# Side-chain chemistry at a minibinder interface with ribonuclease VapC

This site on ribonuclease VapC from Actinomycetes asks a binder to cover nonpolar helical surface while accommodating the charged groups around it. Alanine, leucine and phenylalanine lie among arginines, histidines and acidic residues, which are costly to shield from water without a polar partner.

Target sequence: MIVWDTGALVAAADADDQDHARCVELMRRTPRPLLVPYPVLTEVCYLLEREHGTRAEAAFLRSISLGQISLIPLAAADIDRMVELVEKYADFPLGAVDASVFAIAERLGADAIATLDRRHFSVVRPRTPHSFALLP

Starting binder, 68 residues: NAKKVKKEFIKEAKELKKEKKELKKEGKDSKEVKKVKKEQKAAAAEYYFLAGKSPGALSDEEVQELLA

The predicted pose of the binder on its target:
């Protein structure tokens, strides 16, 4: 089970991104639906619209509507966990979107997080006894 | 559905590539060429999100050639 962060999704959509090939390969080999935390939706949409226009943003939204991406809403327990995470890592700082990805990955028992931000995700200690792989 | 998305992307990508070449030949400024490049990127992003994992999907090399 893989939970997807903003950077990996945006890179997969941008042929000029230095990480494009790795993120597309990961996307293609990952069984659908792709699991995307709800706060990641808003970040992806913002970046796609700004860099590639409304068409790219709409295509991402349509992939959710067509069931190729599953949005994972925040549960109350995720919010409580995000409070702990943003407070513990205030000096980074750890942003709320990154905290939401980590909290959801913990709750779902994910094997990996799809991210290009290895610094932030490698420093955060999971509550569970096993850690997440960081892909690609 | 993925076959239809692929076919429509290839058609549009070829049209945009042709339009970009014609603008360059006509000596149009970089602003007009950049607008076509932006449309090429949007079409490719749409293809990657909608086609997903499918048999017969374009390779990254094939997509790059269509966008060149």
């Amino acid at each position: 089970m893989i939970v997807w962060d903003t950077g990996a999704l945006v890179a997969a959509a941008d042929a000029d991104d230095q990480d494009h090939a790795r993120c597309v390969e990961l996307m293609r080999r990952t069984p659908r639906p792709l699991l995307v935390p709800y706060p990641v939706l808003t970040e992806v949409c913002y970046l796609l619209e700004r860099e590639h226009g409304t068409r790219a943003e709409a295509a991402f939204l349509r992939s959710i509507s067509l069931g190729q991406i599953s949005l994972i809403p925040l549960a109350a327990a995720d919010i409580d966990r995000m409070v702990e995470l943003v407070e513990k890592y205030a000096d980074f700082p750890l942003g709320a979107v990154d905290a939401s990805v980590f909290a959801i990955a913990e709750r779902l028992g994910a094997d990996a997080i799809a991210t290009l931000d290895r610094r932030h995700f490698s420093v955060v200690r999971p509550r569970t006894p096993h850690s997440f792989a960081l892909l690609p | 559905n993925a076959k239809k998305v692929k076919k429509e992307f290839i058609k549009e990508a070829k049209e945009l590539k042709k339009e970009k070449k014609e603008l360059k030949k006509e000596g149009k400024d970089s602003k007009e060429v950049k607008k076509v490049k932006k449309e090429q990127k949007a079409a490719a992003a749409e293809y990657y999100f909608l086609a997903g994992k499918s048999p017969g999907a374009l390779s990254d090399e094939e997509v790059q050639e269509l966008l060149a």

Nothing here has been assayed: all structures and effects on binding are a model's predictions.

Binder helix 2 supplies most of the starting interface. Its F49 rests against target A13, L48, A59 and F60, while its K41 and E46 form salt bridges with target D16 and R55, respectively. Helix 1 also reaches target R55, and helix 3 meets target A15, V24 and R28. In each trial, a script mutates the parent sequence, meaning the best design so far.

## The loop after helix 2 and the contacts with target R55

Trial 1 makes K53F in the binder loop, where lysine only grazes target R28 and R32. The predicted effect is positive, and K53F is carried forward. The phenylalanine lies against target M27, R28, R32 and Q68, although binder L50 loses its contacts with target S63 and Q68. The ring probably suits the methionine and the arginines' hydrocarbon stems better than another positive charge does.

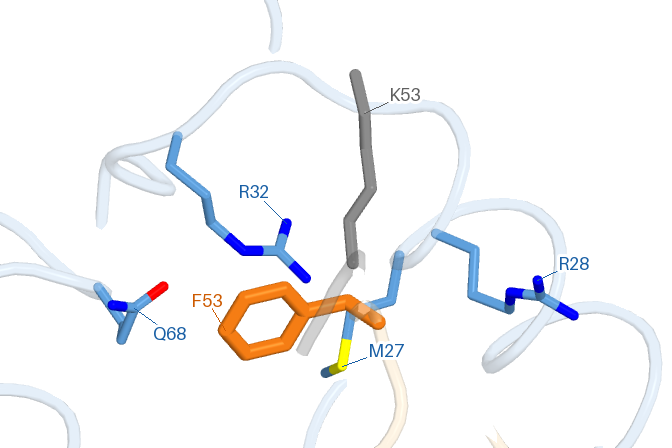
K53F beside target M27, R28, R32 and Q68, with the old side chain gray, the new one orange and target residues blue. These views use one predicted model apiece and draw its polar contacts as dashes; the text counts only contacts that most of the models share.

Trial 2 combines E46G and F53S. Binder E46 pairs with target R55 and touches A59, while F53 covers the patch around target M27. The variant underperforms in silico. Glycine hardly reaches target A59, and serine touches target R28 and hydrogen-bonds to R32. The lost salt bridge, the lost ring or glycine's weak helix preference could each contribute.

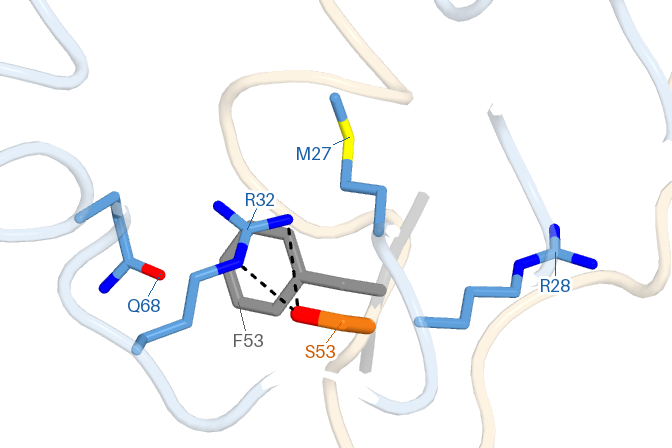
F53S with target M27, R28, R32 and Q68.

Trial 3 introduces E12M in helix 1, replacing a glutamate that forms a salt bridge with target R55. Predicted affinity is lower. Methionine still lies against the arginine, but nonpolar contact apparently does not make up for the charge pairing.

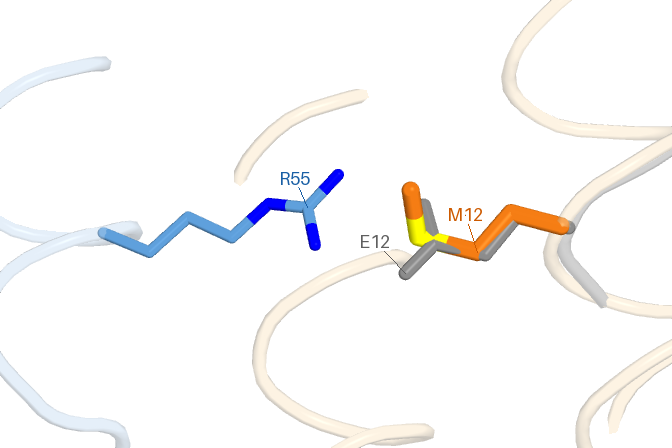
E12M next to target R55.

## The nonpolar center and the adjoining loop

Trial 4 pairs F49Y, at the ring contacting target A13, L48, A59 and F60, with F53V, at the ring covering target M27, R28, R32 and Q68. Computed binding is essentially unchanged, and the parent sequence stays. Tyrosine keeps the central contacts and adds a hydrogen bond to the backbone of target L9, while valine retains all but target Q68. Both may be tolerated, or their effects may cancel.

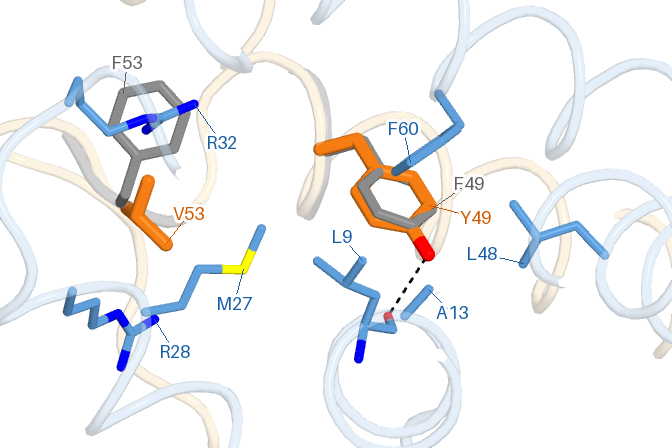
F49Y and F53V with target L9, A13, M27, R28, R32, L48 and F60.

Trial 5 makes G52N and F53W. Binder G52 sits just within reach of target V24 and R28, next to F53 on the target M27 patch. The variant scores about level with the parent sequence and is not kept. Asparagine hydrogen-bonds to target R28, whereas tryptophan holds only target R32 and Q68, so the new bond may offset lost packing.

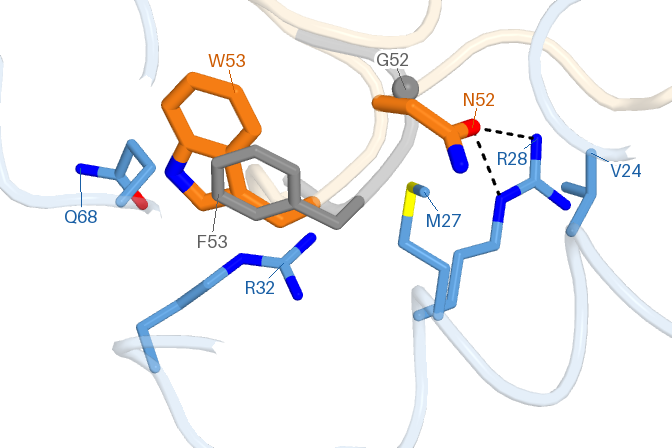
F53W and G52N with target V24, M27, R28, R32 and Q68.

Trial 6 tests A51G at a loop position with no stable target contact. The predicted effect is neutral, and alanine stays. Glycine also finds no partner, suggesting that this methyl group matters little.

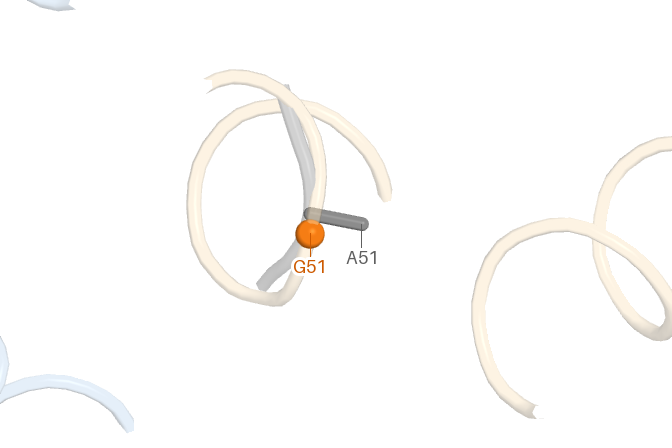
A51G, with no target residue close enough to draw.

Trial 7 combines A45V, where alanine touches target A13, with G52N, where glycine skims target V24 and R28. Predicted affinity is about the same, so neither is retained. Valine extends to target H52 and A56, but binder E46, F49 and F53 each lose a packing contact, and asparagine makes only glancing contact. The extra bulk may simply redistribute the packing.

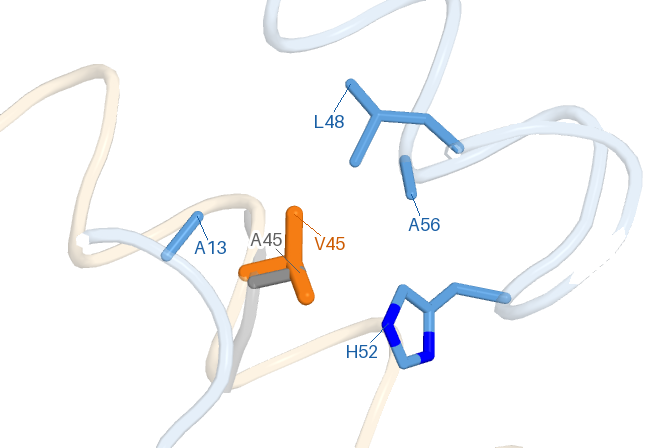
A45V among target A13, L48, H52 and A56.

## The binder's N-terminal region and helix 2 near target H52

Trial 8 introduces E12L and A42N. Both original residues meet target R55, E12 through a salt bridge and A42 through packing. The variant outperforms the parent sequence in silico, and both mutations are carried forward. Leucine barely reaches the arginine, but N42 fits against target H52, G53 and R55 and hydrogen-bonds to the backbone of R55 and A56. Binder K38 also gains contacts with target R50 and H52. The amide's bonds are a plausible cause, though this trial cannot separate the two mutations.

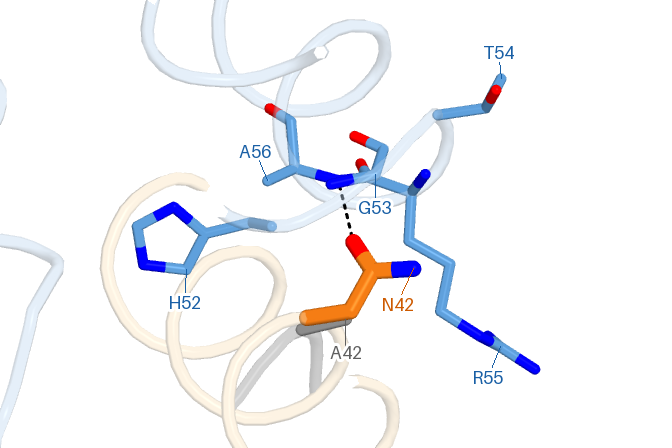
A42N with target H52, G53, T54, R55 and A56.

Trial 9 makes N1D at the binder's N-terminus, which has no lasting contact with the target. Computed binding goes down. Aspartate makes none either, and the contacts do not explain the result.

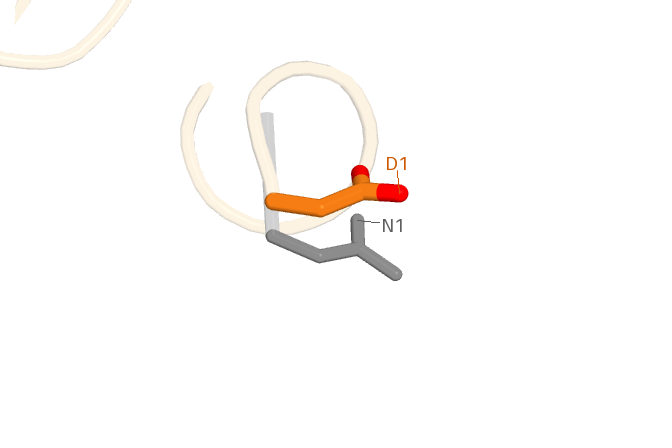
N1D, with no target residue near enough to appear.

Trial 10 tests K38N in helix 2, where lysine hydrogen-bonds to the backbone of target R50 and leans on H52. Predicted affinity is far lower. The model cannot place the binder reliably, so no new contacts can be described. Asparagine may be too short to span the distance that lysine covers, and it lacks the charge.

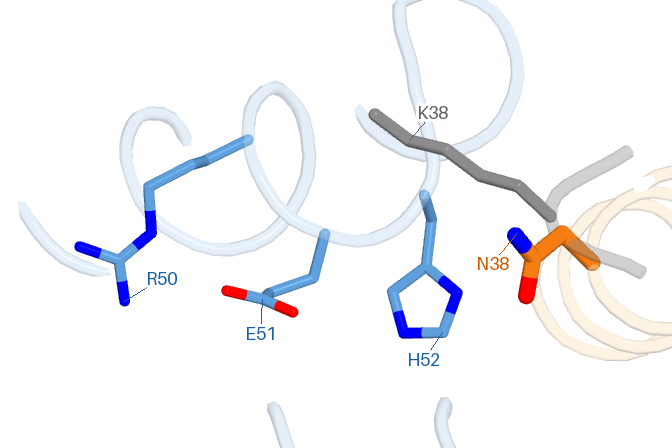
K38N near target R50, E51 and H52.

Trial 11 combines A45P and F49H. In this parent sequence, A45 touches target A13, H52 and A56, and F49 occupies the nonpolar center. The predicted effect is strongly negative, and no dependable binding geometry emerges. Proline probably disrupts helix 2, and histidine is rather polar for this surface, but their separate costs are unknown.

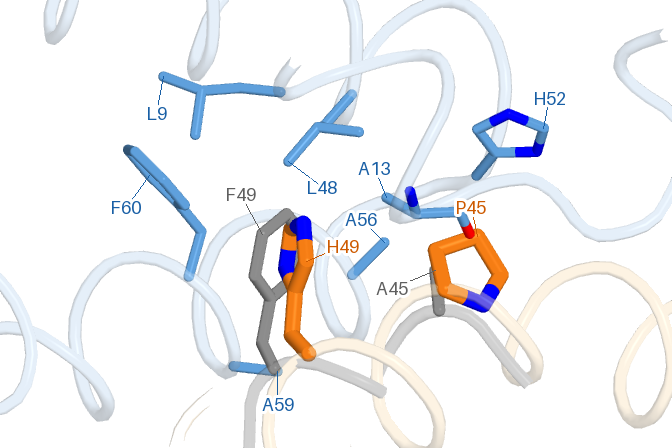
F49H and A45P with target L9, A13, L48, H52, A56, A59 and F60.

Trial 12 makes N42A, replacing the amide bonded to the backbone of target R55 and A56. The variant scores far below the parent sequence. Alanine touches only target R55, and binder K38 loses its bond to target R50. Because L12 remains, this comparison isolates N42 and supports it as the source of the gain in trial 8.

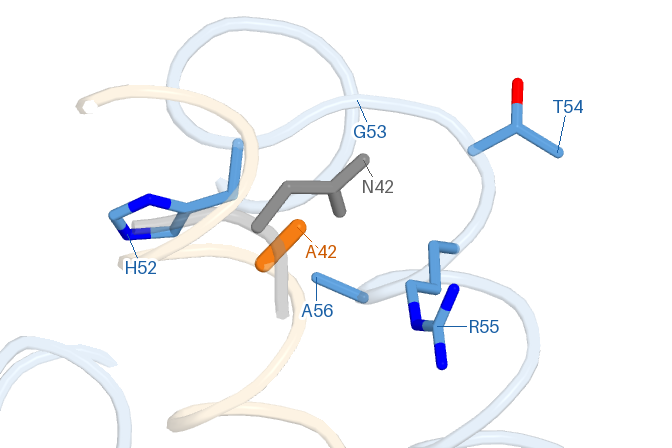
N42A with target H52, G53, T54, R55 and A56.

## Helix 3 and the polar positions of helix 2

Trial 13 introduces D60E in helix 3. Although this aspartate pairs with target R28 in the starting design, it now only brushes target H20, A21, V24 and R28. Computed binding goes up, and D60E joins the parent sequence. Glutamate hydrogen-bonds to target H20, rests on V24 and forms a salt bridge with R28. One extra methylene probably brings the same charge within reach of its partners.

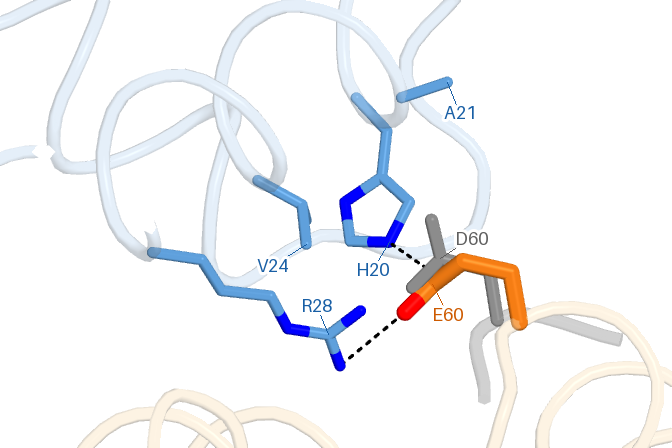
D60E with target H20, A21, V24 and R28.

Trial 14 makes E46Q and E60M, at the glutamates paired with target R55 and R28, respectively. The variant underperforms by a wide margin in silico, with no reliable placement on the target. Removing both negative charges opposite arginines is the likely cause, although neither mutation is tested alone.

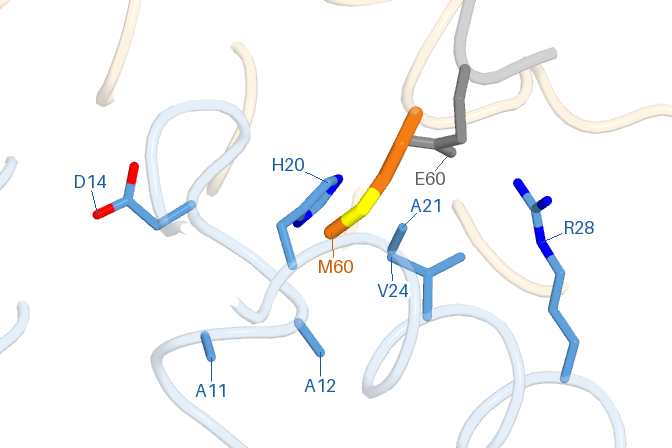
E60M, laid onto the earlier design's pose, with target residues including H20, V24 and R28.

Trial 15 combines N42I with E46Q. Binder N42 contacts target H52, G53 and R55 and bonds to the A56 backbone, while binder E46 pairs with target R55. Computed binding falls sharply, and the complex is too uncertain to read contacts from. Isoleucine cannot make the amide's hydrogen bonds, and glutamine cannot form a salt bridge. Either loss could be responsible.

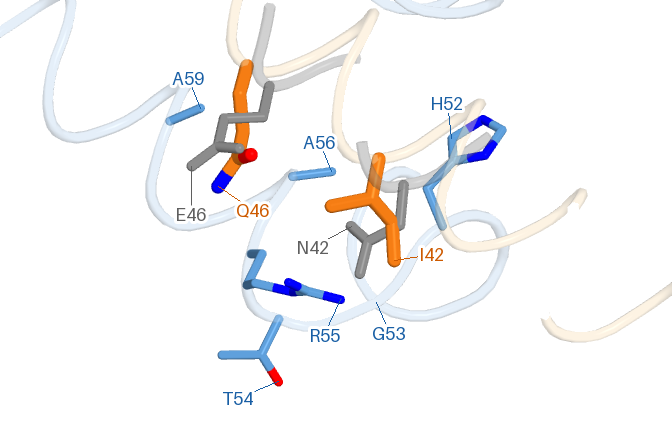
N42I and E46Q with target H52, G53, T54, R55, A56 and A59.

## Helix 2 from target D16 to the nonpolar center

Trial 16 introduces E39S and K41L. Binder E39 has no steady partner on the target, while K41 now pairs with target D14 and touches H52. Predicted affinity is higher, and both mutations are kept. Serine makes no stable contact, and leucine settles against target A15 and D16. Binder K38 gains a salt bridge and a backbone hydrogen bond with target E51, and binder N42 gains a hydrogen bond to target H52, though both lose some packing. A small repositioning of helix 2 may explain the gain, which cannot be assigned to either mutation.

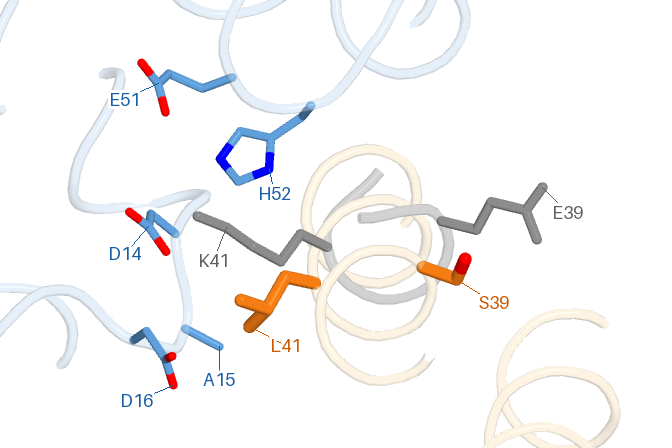
K41L and E39S with target D14, A15, D16, E51 and H52.

Trial 17 makes L41Q and F49I, replacing the leucine on target A15 and D16 and the ring on target A13, L48, A59 and F60. The variant scores far below the parent sequence. Glutamine hydrogen-bonds to target D16 but leaves A15, while isoleucine keeps the ring's partners and adds target A56. The contacts alone hardly explain so large a drop. A branched side chain may fill the center less well than a flat ring, or position 41 may benefit from leucine's packing.

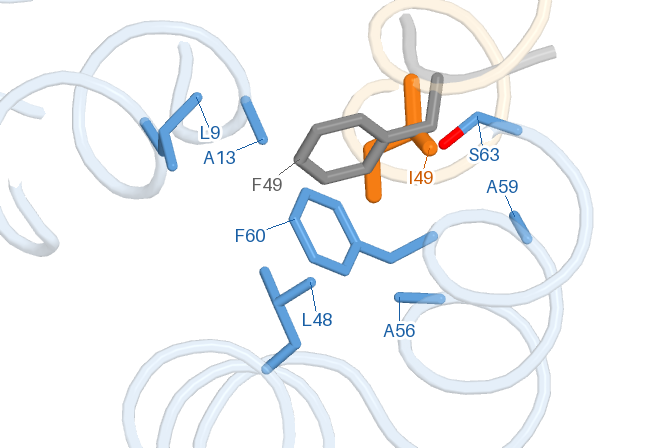
F49I among target L9, A13, L48, A56, A59, F60 and S63.

## The whole interface

The best design comes from trial 16 and carries E12L, E39S, K41L, A42N, K53F and D60E. Its predicted affinity is far higher than that of the starting binder, and its interface is modelled with confidence.

Final sequence: NAKKVKKEFIKLAKELKKEKKELKKEGKDSKEVKKVKKSQLNAAAEYYFLAGFSPGALSEEEVQELLA

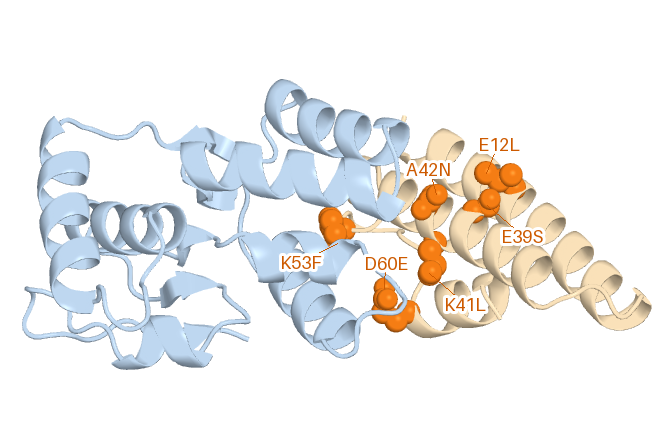
The final complex, with the target pale blue, the binder pale orange and side chains that differ from the start as orange spheres.

The predictions favor an aromatic ring at binder position 49, over target A13, L48, A59 and F60, and a nonpolar side chain at position 53 near target M27. Phenylalanine serves at both. Tyrosine at 49, and valine or tryptophan at 53, appear tolerated in the combinations tried.

Around this center, they favor polar side chains of suitable reach: asparagine at 42 for the target backbone near H52, lysine at 38 for target E51, and glutamate at 60 for target H20 and R28. Single mutations support all three. Glutamate at 46 opposite target R55, and leucine at 41 alongside serine at 39, rest on paired mutations.

The predictions argue against shortening K38, removing the amide at 42, or neutralizing acids that face target arginines without a compensating contact. Glycine or proline within helix 2, and histidine or isoleucine at 49, appear only in paired variants with lower predicted affinity and are also best avoided.